Designing a minibinder against methionine aminopeptidase

The surface covered by this binder was a run of beta strands near the start of the target chain, flanked by loops. It mixed nonpolar side chains with polar ones and offered exposed backbone for another strand to pair with. The target was a methionine aminopeptidase from Actinomycetes, possibly just one domain of it.

Target sequence: MITDGDIVNIDVTAYIGGVHGDTNATFPAGDVADEHRLLVDRTREATMRAINTVKPGRALSVIGRVIESYANRFGYNVVRDFTGHGIGTTFHNGLVVLHYDQPAVETIMQPGMTFTIEPMINLGALDYEIWDDGWTVVTKDRKWTAQFEHTLLVTDTGVEILTCL

Starting binder, 66 residues: RPRRVVLLDPSGRVLVDAPMPIPDAPELTVSVRVPDRDPADVRVELYLDDDDPLVADPPTATVRRR

Structure prediction before any mutation:
Amino acid sequence: MITDGDIVNIDVTAYIGGVHGDTNATFPAGDVADEHRLLVDRTREATMRAINTVKPGRALSVIGRVIESYANRFGYNVVRDFTGHGIGTTFHNGLVVLHYDQPAVETIMQPGMTFTIEPMINLGALDYEIWDDGWTVVTKDRKWTAQFEHTLLVTDTGVEILTCL
Amino acid sequence: RPRRVVLLDPSGRVLVDAPMPIPDAPELTVSVRVPDRDPADVRVELYLDDDDPLVADPPTATVRRR
Repeated sequence: MITDGDIVNIDVTAYIGGVHGDTNATFPAGDVADEHRLLVDRTREATMRAINTVKPGRALSVIGRVIESYANRFGYNVVRDFTGHGIGTTFHNGLVVLHYDQPAVETIMQPGMTFTIEPMINLGALDYEIWDDGWTVVTKDRKWTAQFEHTLLVTDTGVEILTCL
Repeated sequence: RPRRVVLLDPSGRVLVDAPMPIPDAPELTVSVRVPDRDPADVRVELYLDDDDPLVADPPTATVRRR
């Protein structure tokens, strides 16, 4: 049962005309400890910092570098196994958006590209387990994770957040 | 006018009431996750354009706009 002091992740997905739009946010339930509130706030900030780097002609890998650099200031760890993805007429159209620093990725952002930025950031270690339901993922050390997601469009001059209306 | 999400426990107590960018679409799928917990006993209300919310029962539900 969810109670005061929990954090809750809520994901809303829309399907229209063969196009997928995802938004995801983490919310404190009632009064939460400062450590957990800061995790939530800083995960939101990391996400927004990454969004603000998006422009045509820039390396896609800047996204992960900015997220990881910011999270590391506070001793957090960015989850590596879950990535952002390209959006098109199908879900996951082959573009992968890493939320950690990987300079070997040579992809350059181009106008018209549509993708998500959705970092998961852990207070503690990255080791995780999946429950018997096959989809619930929890950290082995039971330290908390926060996540925020936006769907973005690279414009001729910068970025448009498609999930912010 | 801001779109927001409200999360309620079984007694009707508000646990979350916060702005959230909710896509404008005729059909929405809502998922809820909580660390180390089964969220099945909460209710989600999505407020889009007015004070009449779409109601979803986690952990995952699909809801339609009228």

All structures and binding effects here were computed, not measured, and may be mistaken.

At the start, binder residues T29, S31 and R33 formed backbone hydrogen bonds with target T13, D11 and N9. Binder V5, L7, V16, M20 and L28 covered a nonpolar patch made of target V8, I10, V12 and F27. Each trial mutated the working design, meaning the best binder so far, and was compared with it.

The first trial changed P to G at position 23, D to E at 24, R to P at 37 and P to V at 59. As I read the prediction, this was a large loss for binding. The variant could not be placed reliably on the target. Binder P23 had rested against target V12 and A14, P59 against W135, and R37 had formed a salt bridge with target D6. Proline cannot supply that charge, though any of these loop mutations could have contributed.

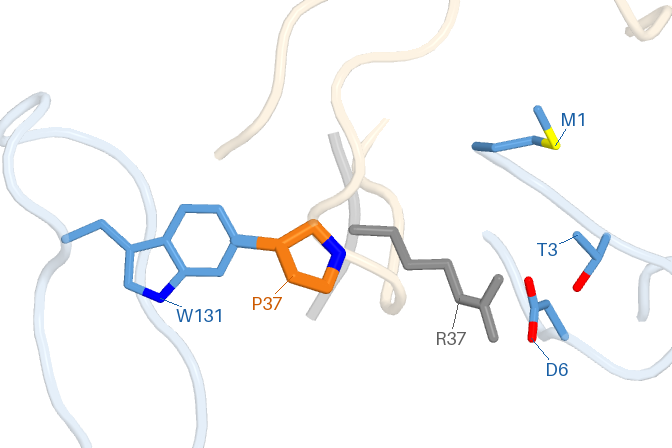
R to P at binder position 37 near target M1, T3, D6 and W131, with the old side chain gray, the new one orange and target residues blue. Each close-up shows one of several predicted models, with close polar atoms joined by dashes; some don't hold up in repeat predictions, and the text doesn't count them.

If V was changed to H at position 32, as in the second trial, binding was likely to be much poorer. No dependable complex emerged. The valine sat in the pairing strand and only grazed target V8, N9 and I10. A larger, polar ring probably fitted badly beside that nonpolar patch, or disturbed the strand itself.

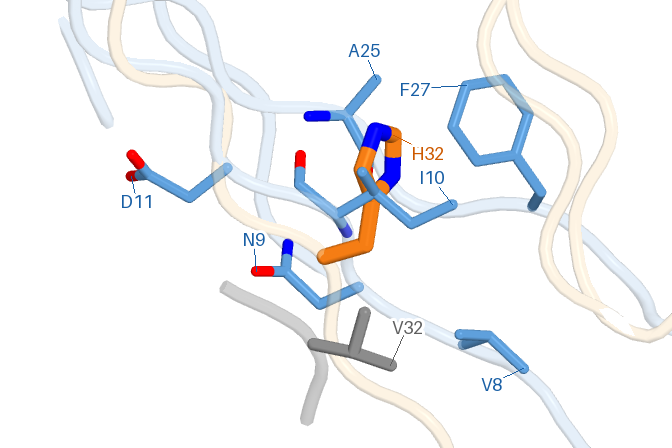
V to H at position 32, laid onto the earlier pose, near target V8, N9, I10 and F27.

The third trial changed E to D at position 27, and our model estimated little effect on binding. Both acids, early in the pairing strand, merely brushed target T13, A14 and Y15, so shortening the side chain apparently gave up little.

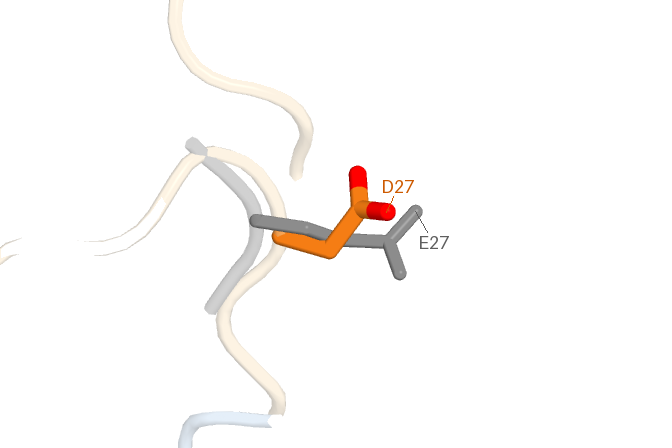
E to D at position 27, with no target residue near enough to draw.

With S to D at position 11 in the fourth trial, predicted binding held steady. Neither residue made lasting contact with the target from this loop, which may be why the added charge was tolerated.

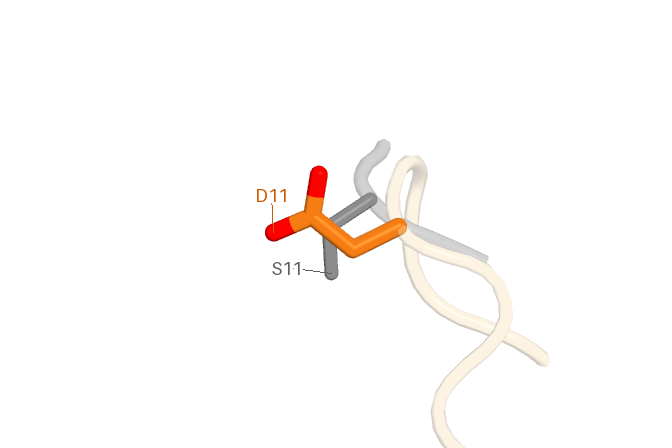
S to D at position 11, with no target residue within drawing range.

The fifth trial, R to K at position 33, was to my eye a non-event for predicted binding. Lysine kept the backbone bond to target N9 but lost arginine's side-chain hydrogen bonds to N9 and Q147, while binder P35 lost contact with target W144. The strand pairing seemed to matter more than those extras. None of the mutations so far was kept.

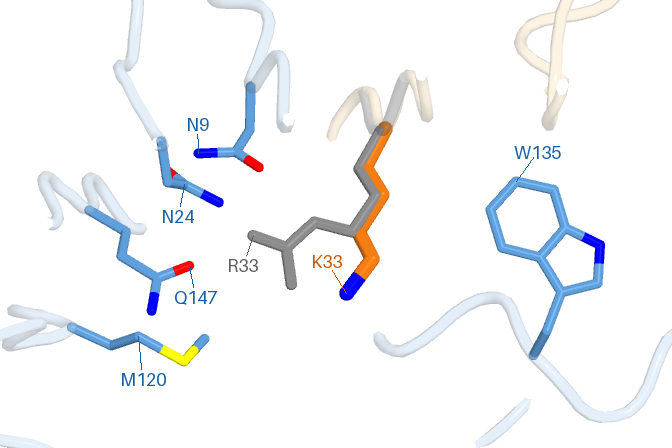
R to K at position 33, near target N9, W135 and Q147.

If V became I at position 16, as in the sixth trial, binding was expected to be better. In the binder's second strand, valine had lain against target F27 and A29. Isoleucine kept both and also reached V8, suggesting that its extra carbon filled a nonpolar gap. Elsewhere, binder R3, L7 and L46 gained contact with target L165, I2 and V12 respectively, while binder V34 lost D6. This became the working design.

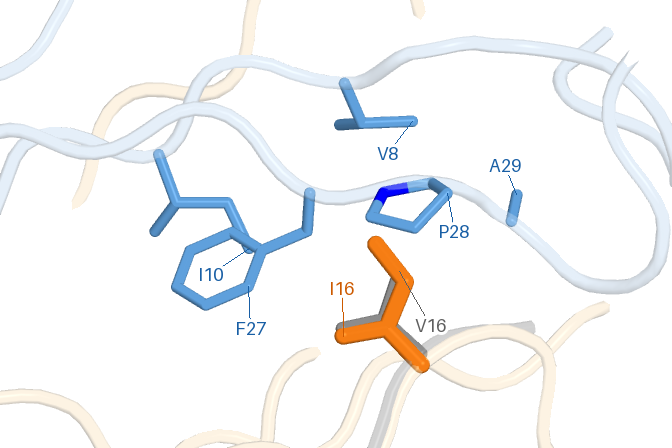
V to I at position 16, beside target V8, F27 and A29.

The seventh trial changed A to Q at position 25, P to L at 26, D to A at 36 and L to F at 46. Our model estimated sharply diminished binding, and found no convincing arrangement. Binder A25 and P26 had nestled against target I16, D36 against V138 and R142, and L46 against V12. Crowding from the larger side chains was plausible, as was the loss of a polar partner for R142.

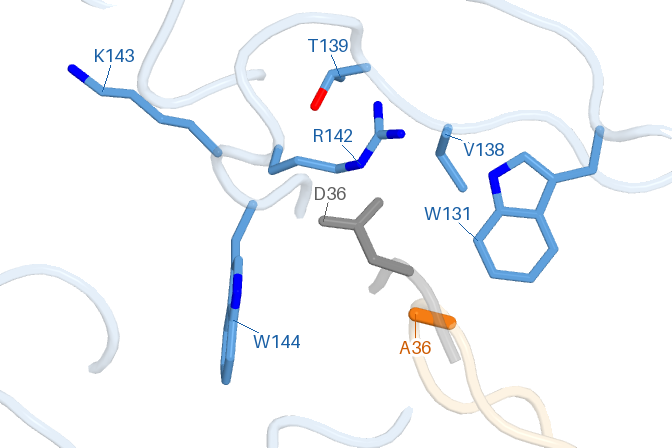
D to A at position 36, near target V138, R142 and W144.

With L to M at position 46 alone in the eighth trial, computed binding stayed level. Methionine, flexible and similarly nonpolar, preserved this fourth-strand contact with target V12. Binder M20 picked up target N24, while binder R3 lost L165 and P21 lost its backbone bond to T23. The leucine stayed.

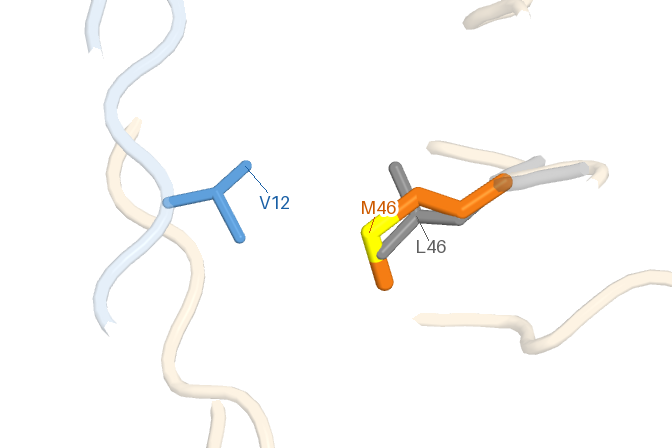
L to M at position 46, beside target V12.

The ninth trial changed R to H at position 3, E to M at 27, A to P at 40 and L to I at 46. I took the prediction as a heavy loss for binding. Binder R3 had touched target L165 and L46 had touched V12, whereas E27 and A40 were peripheral. The variant had no trustworthy placement, and the old contacts did not reveal why.

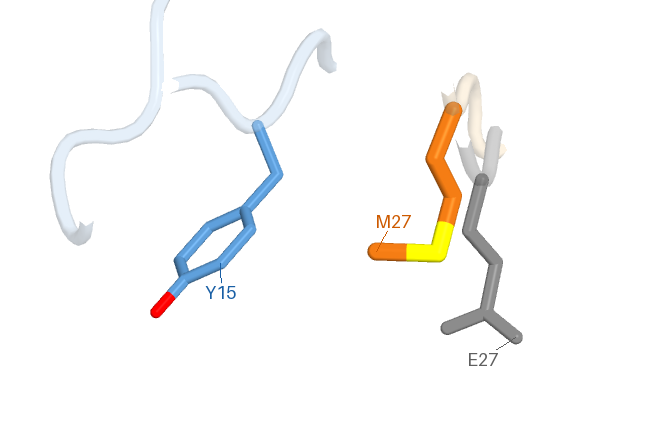
E to M at position 27, near target Y15.

If the tenth trial's mutations were made, R to Y at position 13, M to I at 20, I to F at 22 and R to W at 37, binding was likely to be far poorer. The modelled complex became uncertain. Binder M20 had stretched across target I10, V12, T23 and F27, a span that branched isoleucine might not match. Tryptophan also could not replace the salt bridge to target D6.

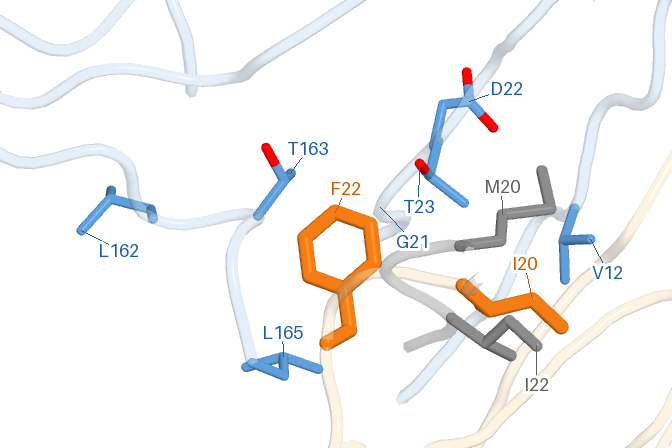
I to F at position 22 and M to I at 20, laid onto the earlier pose, near target V12, T23 and L165.

The eleventh trial changed V to A at position 5, D to N at 36, R to D at 37 and D to A at 38. Our model estimated a steep drop in binding and could not settle on a placement. Alanine offered less to target I10 and F27 than binder V5 had, and an acid at 37 might repel target D6. The individual effects could not be separated.

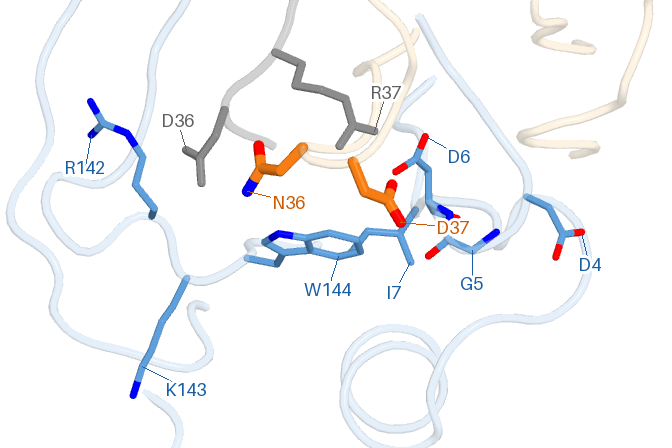
D to N at position 36 and R to D at 37, laid onto the earlier pose, near target D4, D6 and R142.

With R to V at position 13, I to M at 16, P to G at 21 and V to M at 30 in the twelfth trial, predicted binding weakened greatly. No reliable complex remained to inspect. Methionine may have fitted target V8, F27 and A29 less snugly than binder I16, or crowded the pairing strand at 30, where valine had skimmed target I10, D11 and V12.

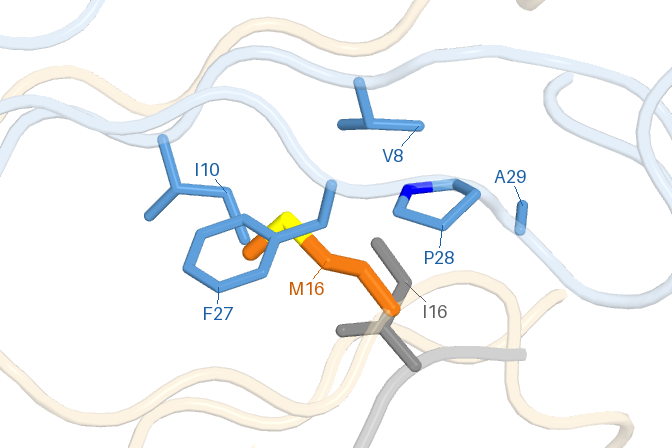
I to M at position 16, laid onto the earlier pose, beside target V8, F27 and A29.

The thirteenth trial changed S to D at position 11, P to G at 21, V to S at 34 and D to G at 41. The way I saw it, this was a predicted gain for binding. Just past the pairing strand, serine kept valine's contacts with target I2 and V8 and added a hydrogen bond to the backbone of I7. Glycine at 21 retained the backbone bond to target T23, and positions 11 and 41 had no steady contacts. Binder P10 and R37 gained contact with target M1, and R37 settled closer against D6, while binder R3 and L7 lost L165 and I2. The serine bond was an appealing explanation, but it was never tested alone. All four mutations entered the working design.

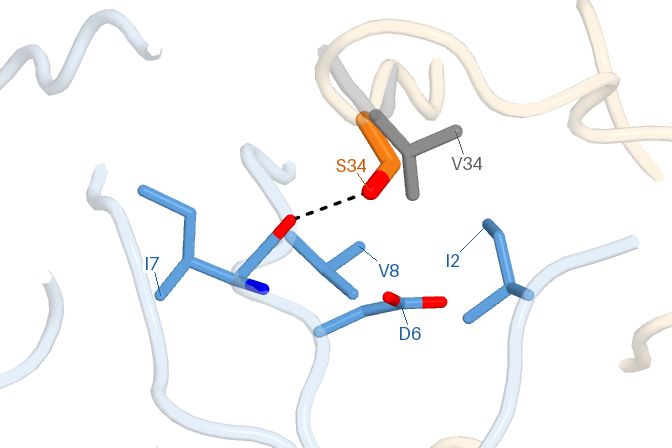
V to S at position 34, beside target I2, D6, I7 and V8.

If L became W at position 7, A became F at 18, P became S at 19 and L became W at 28, as in the fourteenth trial, binding was expected to be much poorer. The binder's position could no longer be resolved with confidence. Its L7 had met target V8, A18 had met F27, and L28 had met V12 and A14. Large aromatic rings probably overfilled these already occupied spaces.

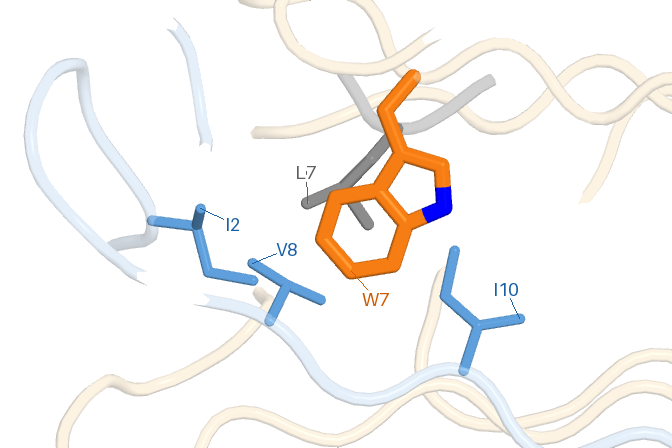
L to W at position 7, near target I2, V8 and I10.

For the fifteenth trial, A to G at position 25, our model estimated essentially unchanged binding. Without its methyl group, this loop residue lost target I16 and only just reached A14. New contacts, binder P23 with target G21 and a salt bridge from binder D36 to target R142, may have compensated. The alanine stayed.

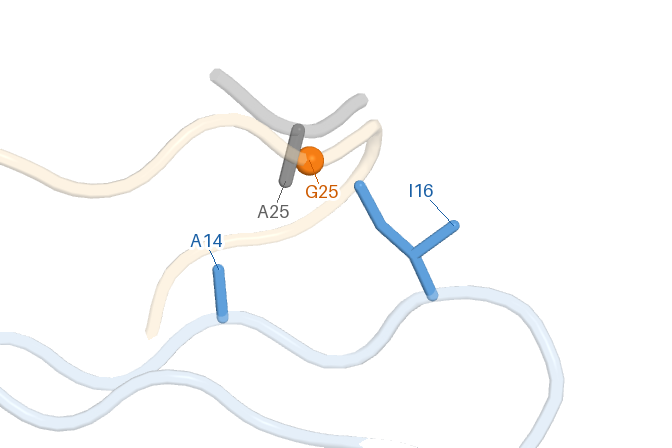
A to G at position 25, beside target A14 and I16.

With L to E at position 15, R to L at 33, D to H at 36 and V to L at 42 in the sixteenth trial, computed binding fell a long way. Binder L15 had lain against target I2, T3 and A29 and made a backbone bond to G30. Glutamate kept only a faint touch on I2, suggesting that charge suited this spot poorly. Leucines at 33 and 42 preserved the backbone bond to target N9 and the contact with I2, respectively. Histidine gained a hydrogen bond to target W144, but binder V5 and P23 lost their holds on target F27 and V12. The set was dropped.

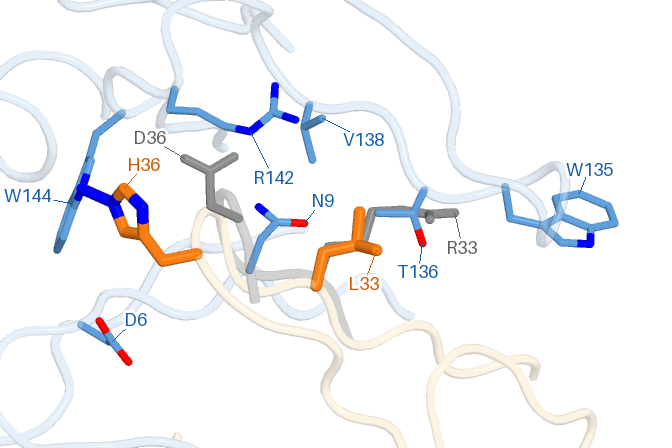
R to L at position 33 and D to H at 36, near target N9, R142 and W144.

The seventeenth trial changed only D to N at position 36, which I read as a gain for predicted binding. Aspartate had been loosely placed near target W131, V138, R142 and W144. Asparagine lay against R142 and hydrogen bonded to its backbone, plausibly because an amide can donate a bond where a carboxylate cannot. The mutation was kept, and its result suggested that the eleventh trial's loss had come from its companions or their combination.

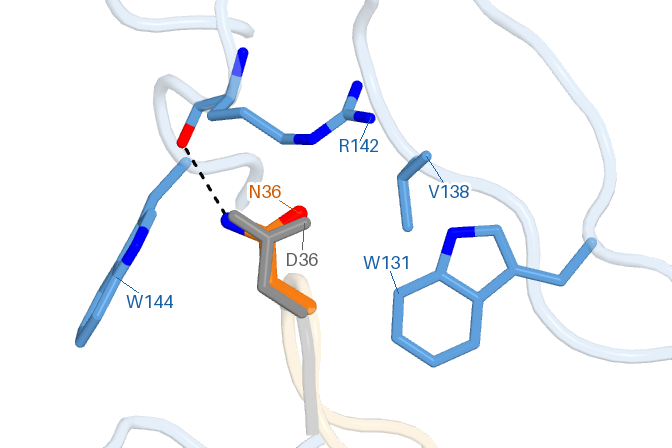
D to N at position 36, near target W131, V138, R142 and W144.

That last design was the best overall, with a confidently modelled interface and much better predicted binding than the start. It carried D11, I16, G21, S34, N36 and G41.

Final binder: RPRRVVLLDPDGRVLIDAPMGIPDAPELTVSVRSPNRDPAGVRVELYLDDDDPLVADPPTATVRRR

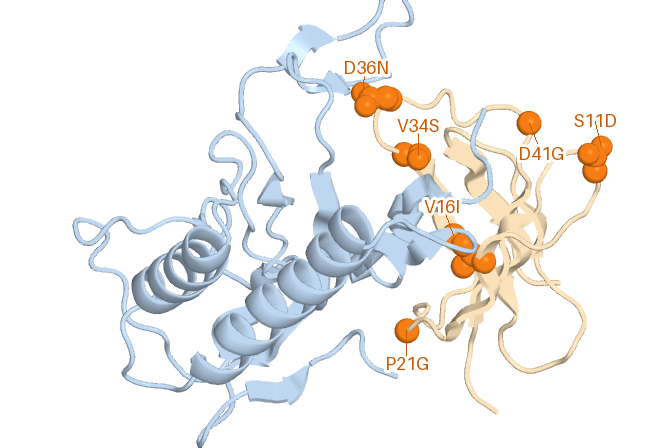
The final complex, with the target pale blue, the binder pale orange and side chains that differ from the start as orange spheres.

For this target, the predictions favored a strand paired through binder positions 29, 31 and 33, with valine rather than histidine at 32. Beside it, they favored aliphatic side chains at 5, 7, 15, 16, 18, 20 and 28, covering target I2, V8, I10, V12 and F27. Isoleucine at 16 was the best-supported packing improvement. In the loop after the strand, they favored asparagine at 36 and, less certainly, serine at 34, both bonding to target backbone, plus arginine at 37 facing target D6. Positions 11, 25, 27, 33 and 46 tolerated modest changes. The predictions argued against bulky aromatics on the nonpolar patch, a charge at 15 and losing the arginine at 37, though those warnings all came from mutations made in groups.